# Design review: a minibinder against a Eubacteriales acetyltransferase

The binder covers a surface formed by the N-terminal segment, an exposed strand and an adjacent helix of a GT family acetyltransferase from Eubacteriales. The strand offers backbone hydrogen bonds, while the helix presents a mostly nonpolar face bordered by arginines.

Target sequence: MEHAMNVTIVKADPSRLAECREVFLDSALYDHYFTAEGRLEGMLATAVEKGELWLAVTSQNEVAGAMWMEMTGFFDVFPYLALLGVKKSFRGMGVGHVLLRTFEGVSRAMGYRKASLMVSHFNPRAKALYQSMGYQKVGYVPDAIVPGVHENIMVKDL

Starting binder, 85 residues: MRKIKYAYVEREPNPDSDLYDLYIYIYDENGELELVAVFGYFDDDDIELLIDDGYFKKENGRLIVDDTDFDELEDELDRLRRRRR

In silico complex, binder last:
């Protein structure tokens, strides 16, 4: 994707939680997992308190995307990308790619040899993107988090 | 952010061009990752200029940035992109 926008990836703080929530609105992820009142807000607040929520911020100080990186989230062994979202108005501009590459770069810099994520069955485009970036499916868990929603577990060698 | 004490630079292929993006991983004085600055659309000639001008240094097979004002680095990266375009 070609554009002139510079992006800075920074840790989120509590003052930006409302902007973080907006990243995930108007998405299939929201519709499947976060319609219960307060669930998304609670998860984001937890990620911020742990210092694990990172934001993609534009030169105009707008939050374009967010990710939750749990550096030992795969069975306490290697990194797991728990959330990745791009605000609707910023989709198609490469923000998700930048966030994912940042997750991988941070993981590599900390000495990890693998990184992981899950992709739900309803999102075959994201699965194809992750495969093109070197992630391989290592498992499939029916009804993993929510009944009727199935998860592909994917791992990449860094 | 006023002064980069330590950062390293990774180049990643841009998915939509034959250029690459620069990921600058900036650490604070405690050795903790502070932020990652991402600047798109650079080629090998741009990197050689940044090395020649002292903005990037080669160290142990890596590109690094040290003792550099972040705003100054950002201005130079923006200048190089504008000259190409």
């Amino acid at each position: 994707m070609e554009h002139a926008m510079n992006v800075t990836i920074v840790k989120a703080d509590p003052s930006r939680l409302a902007e973080c929530r907006e990243v995930f609105l108007d998405s299939a992820l929201y519709d499947h997992y976060f319609t219960a009142e307060g669930r998304l807000e609670g998860m984001l607040a937890t990620a911020v308190e742990k210092g694990e929520l990172w934001l993609a911020v534009t030169s105009q100080n707008e939050v374009a995307g967010a990710m939750w990186m749990e550096m030992t989230g795969f069975f306490d062994v290697f990194p797991y990308l728990a959330l990745l979202g791009v605000k609707k108005s910023f989709r198609g501009m490469g923000v998700g790619h930048v966030l994912l590459r940042t997750f991988e770069g941070v993981s590599r810099a900390m000495g990890y040899r693998k990184a992981s994520l899950m992709v739900s069955h309803f999102n075959p485009r994201a699965k194809a993107l992750y495969q093109s970036m070197g992630y391989q499916k290592v498992g499939y868990v029916p009804d993993a988090i929510v009944p009727g929603v199935h998860e592909n577990i994917m791992v990449k060698d860094l | 952010m006023r002064k980069i004490k330590y950062a390293y630079v990774e180049r990643e292929p841009n998915p939509d061009s034959d250029l690459y993006d620069l990921y600058i991983y900036i650490y604070d004085e405690n050795g903790e990752l502070e932020l990652v600055a991402v600047f798109g659309y650079f080629d090998d000639d741009d990197i050689e200029l940044l090395i020649d001008d002292g903005y990037f240094k080669k160290e142990n097979g890596r590109l690094i940035v040290d003792d550099t004002d972040f705003d100054e680095l950002e201005d130079e990266l923006d200048r190089l992109r504008r000259r190409r375009r």

All structures and binding effects here are computed, not measured.

The binder's third strand pairs with target Val7 and Ile9, and side chains from its first two strands meet the target helix between His97 and Arg108. Each round modifies the current lead, initially the starting design. Changes always refer to the binder.

## Round 1: P15E/V36W

Binder Pro15 rests against target His97, while Val36 pairs its backbone with target Ile9 and contacts Ile9 and Thr102. Together, the changes are predicted to weaken binding sharply. No reliable complex emerges. Tryptophan may crowd the strand pairing, but losing proline could also matter.

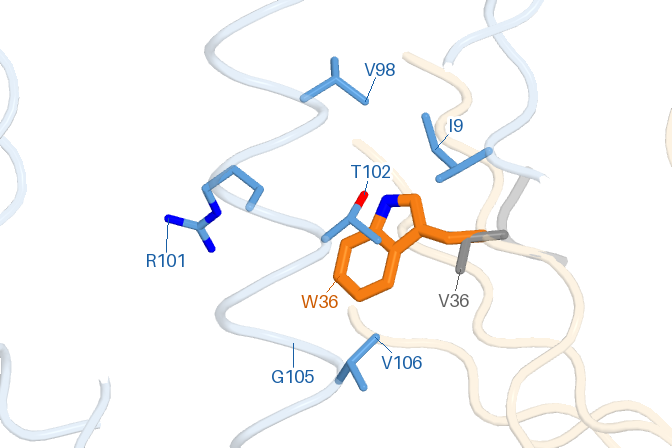
V36W near target Ile9 and Thr102, with the old side chain gray, the new one orange and target residues blue. The close-ups each come from a single predicted structure, whose polar contacts are dashed; the discussion ignores those that don't recur across predictions.

## Round 2: V36L

Leucine replaces the same valine beside target Ile9 and Thr102. Predicted binding is much weaker, with no dependable placement of the binder. Hydrophobicity alone seems insufficient: leucine branches farther from the backbone than valine, which alters its shape and lowers its preference for strands.

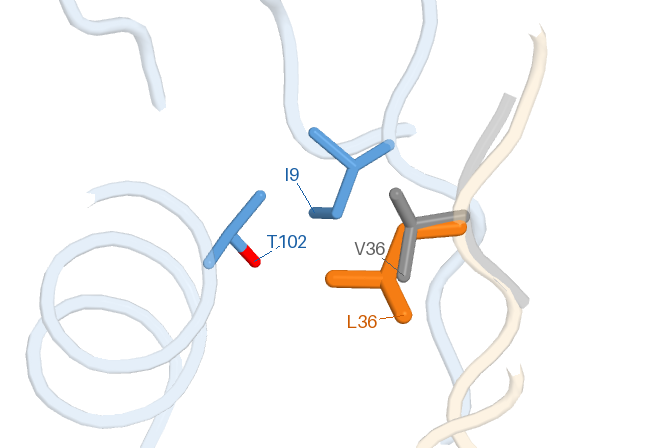
V36L beside target Ile9 and Thr102.

## Round 3: E34R/R81Q

Binder Glu34 grazes target Trp54, and Arg81, in the binder's second helix, hydrogen-bonds to target Asn6. Predicted binding is essentially unchanged, so neither change is kept. Both contacts persist, and binder Asp16 gains a hydrogen bond to the backbone of target Glu2. A neutral amide apparently serves Asn6 adequately.

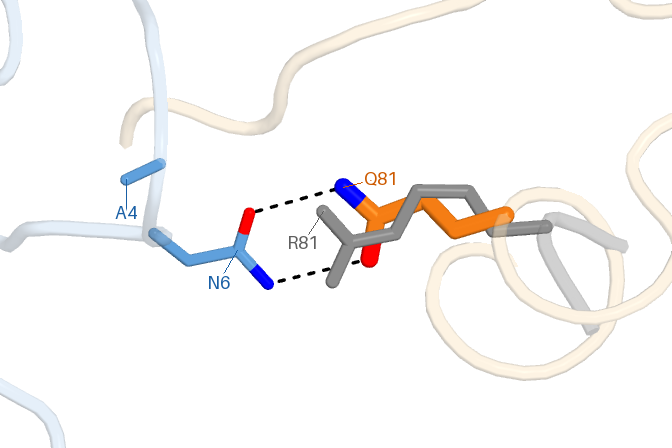
R81Q with target Ala4 and Asn6.

## Round 4: L33E

Leu33, in a binder loop, lies against target Trp54 and Val106. Glutamate here is predicted to weaken binding greatly. The bound arrangement becomes uncertain, plausibly because a carboxylate must shed water to approach this nonpolar patch and gains little in return.

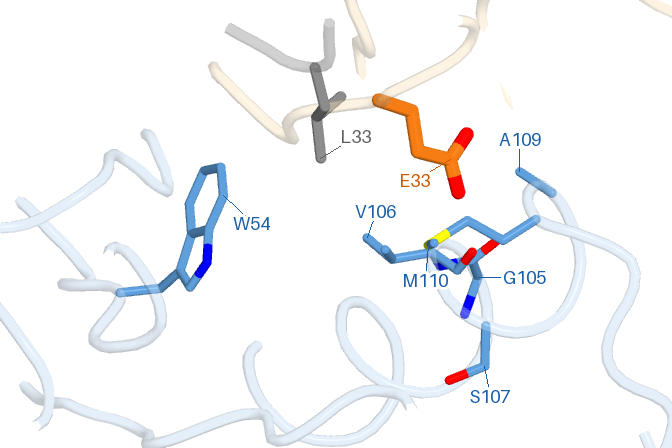
L33E overlaid on the earlier pose, near target Trp54 and Val106.

## Round 5: D16Y/Y41L

The binder's loop residue Asp16 just reaches target Glu2, and its third-strand Tyr41 contacts target His3. The pair leaves predicted binding about level, and the current lead stays. Tyr16 now meets target Gly94, while Leu41 lies along target Glu2, His3 and Ala4. These added contacts bring no evident benefit.

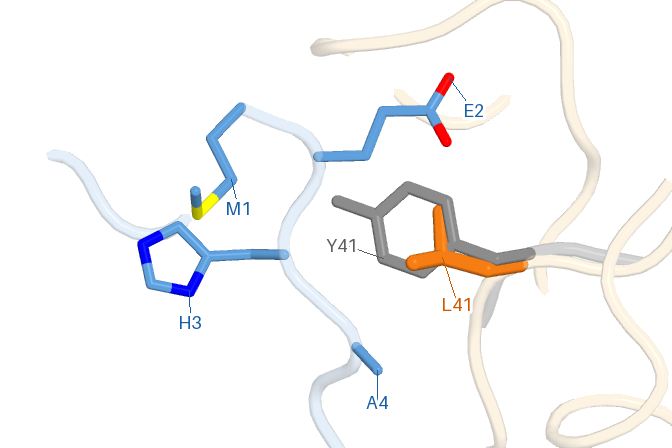
Y41L alongside target Met1 through Ala4.

## Round 6: Y23N

Tyr23, on the binder's second strand, sits against target Val98 and Arg101. With asparagine, predicted binding is far weaker, and the complex cannot be modelled with confidence. A short polar side chain probably cannot replace the ring's broad contact with valine and the arginine's hydrocarbon stem.

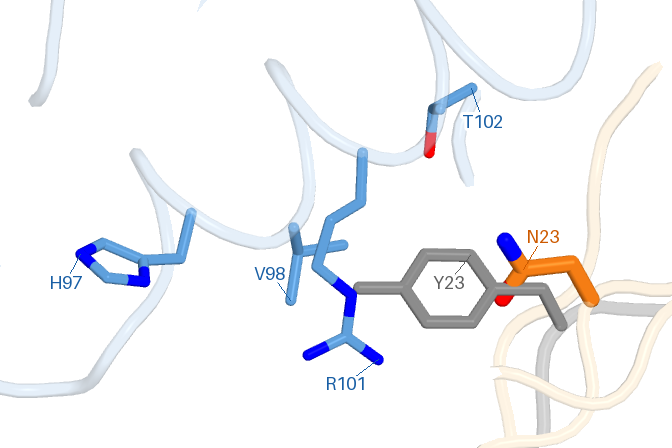
Y23N facing target Val98 and Arg101.

## Round 7: V36I

Isoleucine adds a carbon to the binder valine that contacts target Ile9 and Thr102. Predicted binding holds steady, and valine is retained. Ile36 preserves the backbone pairing and both contacts, and also reaches target Trp54. Its contrast with leucine suggests that branching at the beta carbon, next to the backbone, matters here.

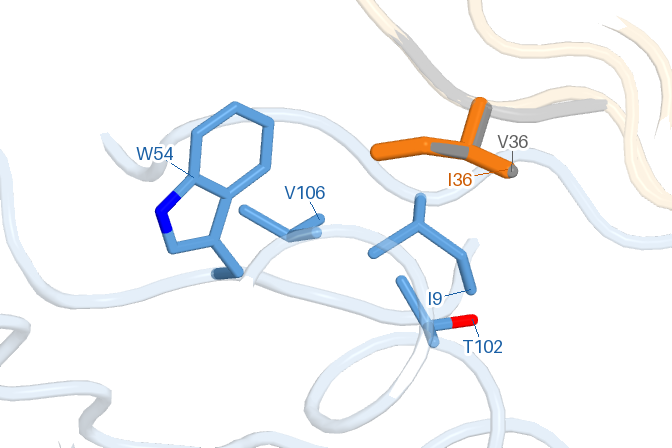
V36I among target Ile9, Trp54, Thr102 and Val106.

## Round 8: D16W/Y23F

Binder Asp16 brushes target Glu2, while Tyr23 covers target Val98 and Arg101. The changes make little difference to predicted binding and are not adopted. Trp16 meets target Gly94, and Phe23 keeps the tyrosine's partners. The hydroxyl looks dispensable, although the two changes could offset each other.

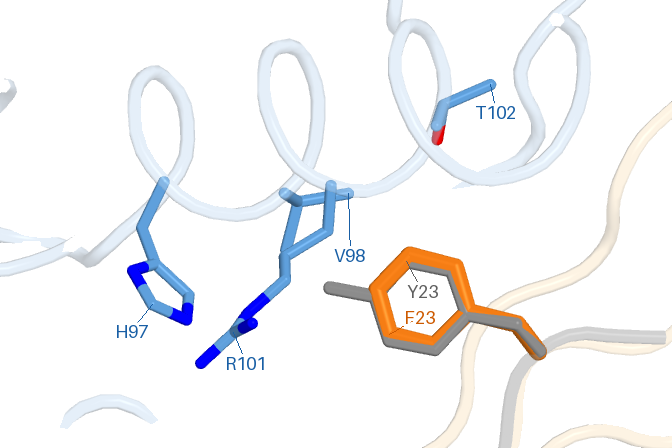
Y23F beside target Val98 and Arg101.

## Round 9: Y27W

Tyr27, on the binder's second strand, makes only marginal contact with target Ala109. Tryptophan is predicted to weaken binding severely, leaving no trustworthy pose. So slight an original contact does not explain the loss; the larger ring might disturb the binder's own packing.

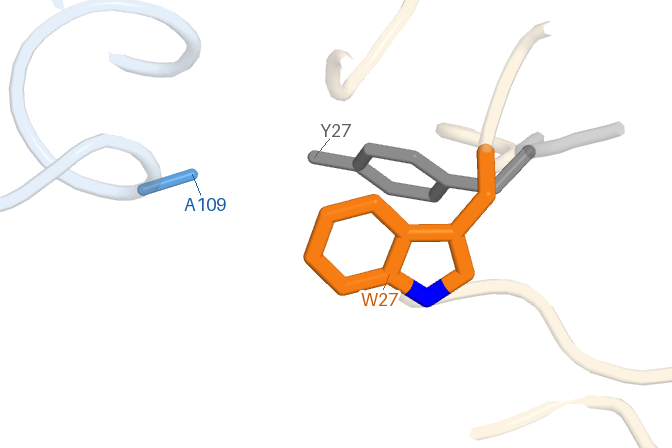
Y27W overlaid on the earlier pose, near target Ala109.

## Round 10: E12S

Glu12, on the binder's first strand, lies against target Arg101 and forms a salt bridge with it. Predicted binding is much the same with serine, which is not carried forward. Ser12 hydrogen-bonds to that arginine instead, suggesting that the charge pair is not essential.

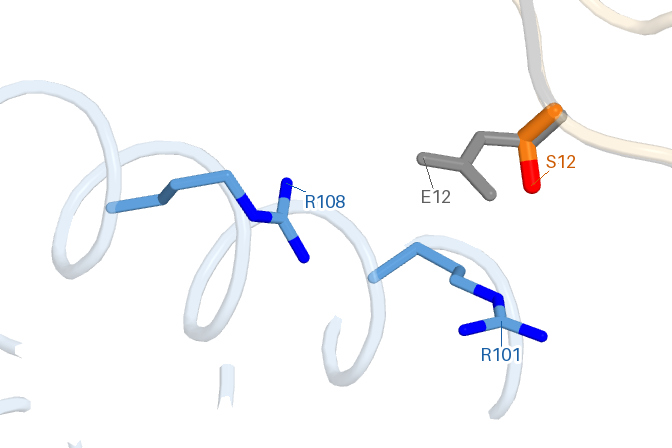
E12S with target Arg101 and Arg108.

## Round 11: Y23W

This change enlarges the binder ring resting on target Val98 and Arg101. Predicted binding is much weaker, and no bound structure is well supported. Since phenylalanine appears tolerated, the site may fit a single aromatic ring but lack room for an indole.

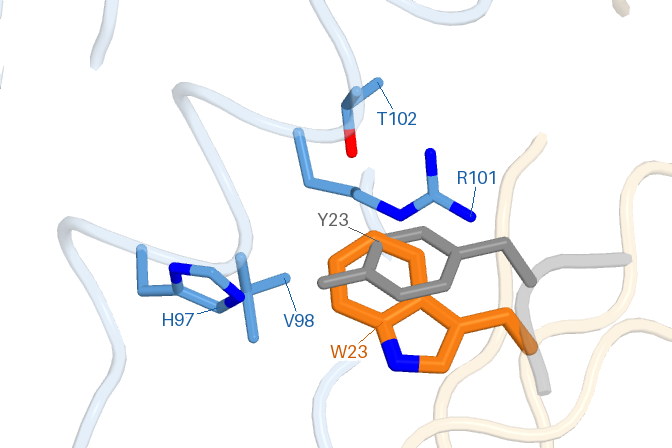
Y23W near target His97, Val98, Arg101 and Thr102.

## Round 12: Y27H/Y41V

Binder Tyr27 skims target Ala109, and Tyr41 leans on target His3. Replacing both is predicted to weaken binding greatly, and the new contacts cannot be read reliably. Rounds 5 and 9 make position 27 the likelier cause, but neither change is isolated.

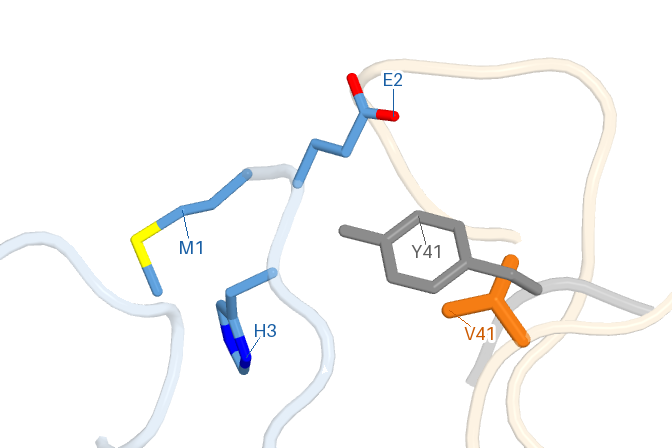
Y41V overlaid on the earlier pose, beside target Met1, Glu2 and His3.

## Round 13: L33R/R81Q

Binder Leu33 contacts target Trp54 and Val106, while Arg81 hydrogen-bonds to target Asn6. Predicted binding is far weaker, with no settled docking arrangement. Because R81Q is tolerated alongside E34R in round 3, suspicion falls on Arg33, which would again bring charge to the nonpolar patch.

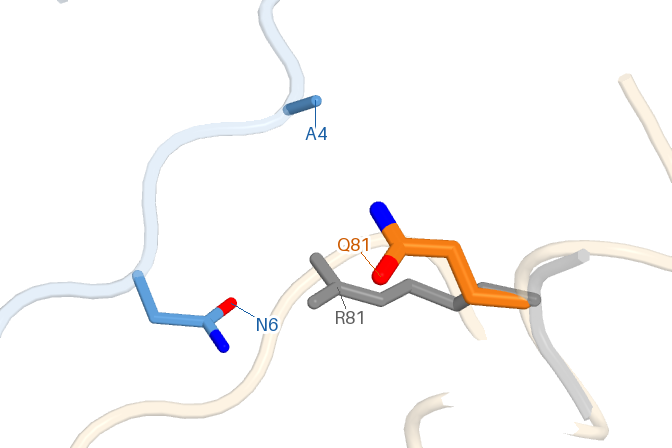
R81Q overlaid on the earlier pose, near target Ala4 and Asn6.

## Round 14: L33M/V36F

Both changes conserve hydrophobicity, where binder Leu33 meets target Trp54 and Val106 and binder Val36 meets target Ile9 and Thr102. The combination is predicted to weaken binding sharply. No credible complex results. Phenylalanine lacks the beta branch that position 36 seems to prefer, though methionine may contribute to the loss.

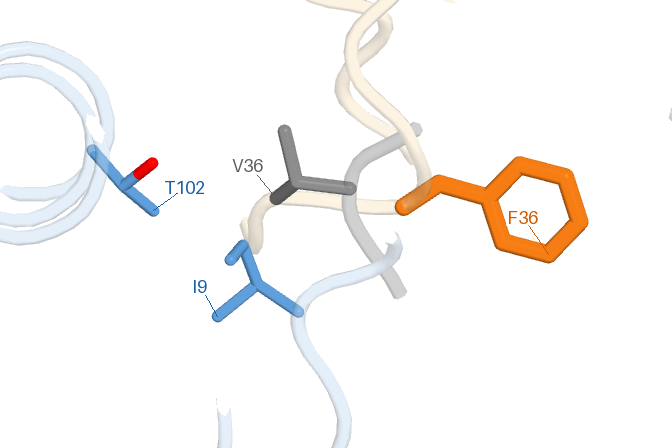
V36F overlaid on the earlier pose, beside target Ile9 and Thr102.

## Round 15: E12L/E59K

Binder Glu12 forms its salt bridge with target Arg101, whereas Glu59, on the binder's fourth strand, has no consistent target contact. Predicted binding is stronger, and both changes enter the current lead. Leu12 lies against Arg101 without the charge pair, and Lys59 still has no regular partner. Leucine may cover the arginine's stem better than glutamate or serine, but Lys59 could act through overall charge or the binder's fold, so the credit cannot be divided.

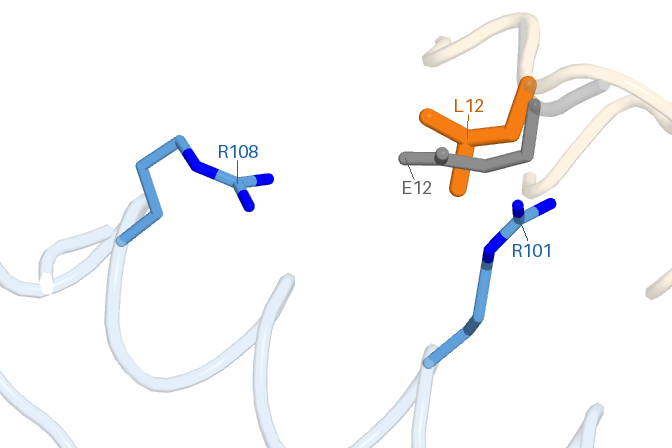
E12L near target Arg101 and Arg108.

## Round 16: L33I

With E12L/E59K in place, the binder leucine touching target Trp54 and Val106 becomes its isomer. This is predicted to strengthen binding, and the change joins the current lead. Ile33 keeps the Val106 contact but loses Trp54, so contacts alone do not explain the gain. Its shape may suit the loop better while keeping the patch nonpolar.

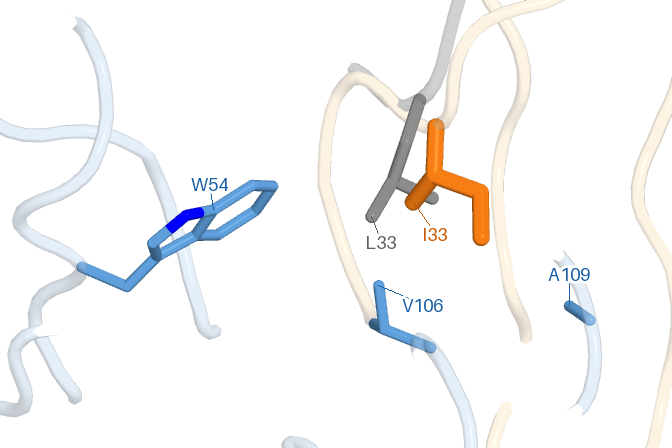
L33I with target Trp54, Val106 and Ala109.

## Round 17: Y23I

Isoleucine replaces the binder ring that spans target Val98 and Arg101. Predicted binding is much weaker, so tyrosine stays. Ile23 touches Arg101 but no longer Val98, and binder Pro15 loses contact with target His97. Taken with the other variants here, this suggests a need for a flat ring of tyrosine's size.

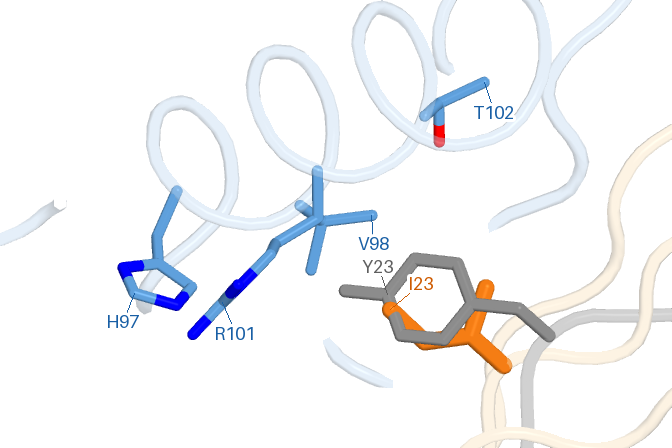
Y23I facing target His97, Val98, Arg101 and Thr102.

## The resulting design

The best design overall carries E12L/L33I/E59K, with a confidently modelled interface and stronger predicted binding than the start.

Final sequence: MRKIKYAYVERLPNPDSDLYDLYIYIYDENGEIELVAVFGYFDDDDIELLIDDGYFKKKNGRLIVDDTDFDELEDELDRLRRRRR

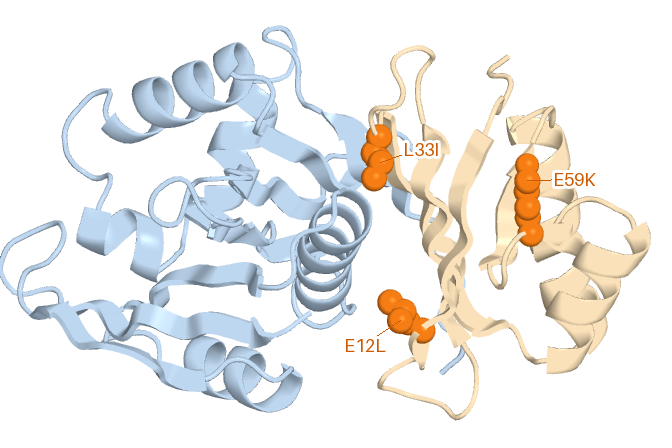
The final complex, with the target pale blue, the binder pale orange and the side chains from E12L/L33I/E59K as orange spheres.

## What this target wants

The predictions favor a binder strand that pairs with target Ile9 and Val7, here through Val36 and Val38. Position 36 suits beta-branched valine or isoleucine. Leucine is strongly disfavored, and aromatics are suspect, although they are tested only in pairs.

Against the target helix, the predictions favor tyrosine, or probably phenylalanine, at binder position 23, over target Val98 and Arg101. Asparagine, isoleucine and tryptophan are best avoided there. Binder position 33, beside target Val106, does best with isoleucine and appears to reject charge. Binder Tyr27 is worth preserving despite its slight contact.

The periphery looks more permissive. Binder position 12 needs no salt bridge, and leucine there is favored together with Lys59. Position 81 can hydrogen-bond to target Asn6 through arginine or glutamine, while extra contacts from positions 16 and 41 bring no clear gain in predicted binding.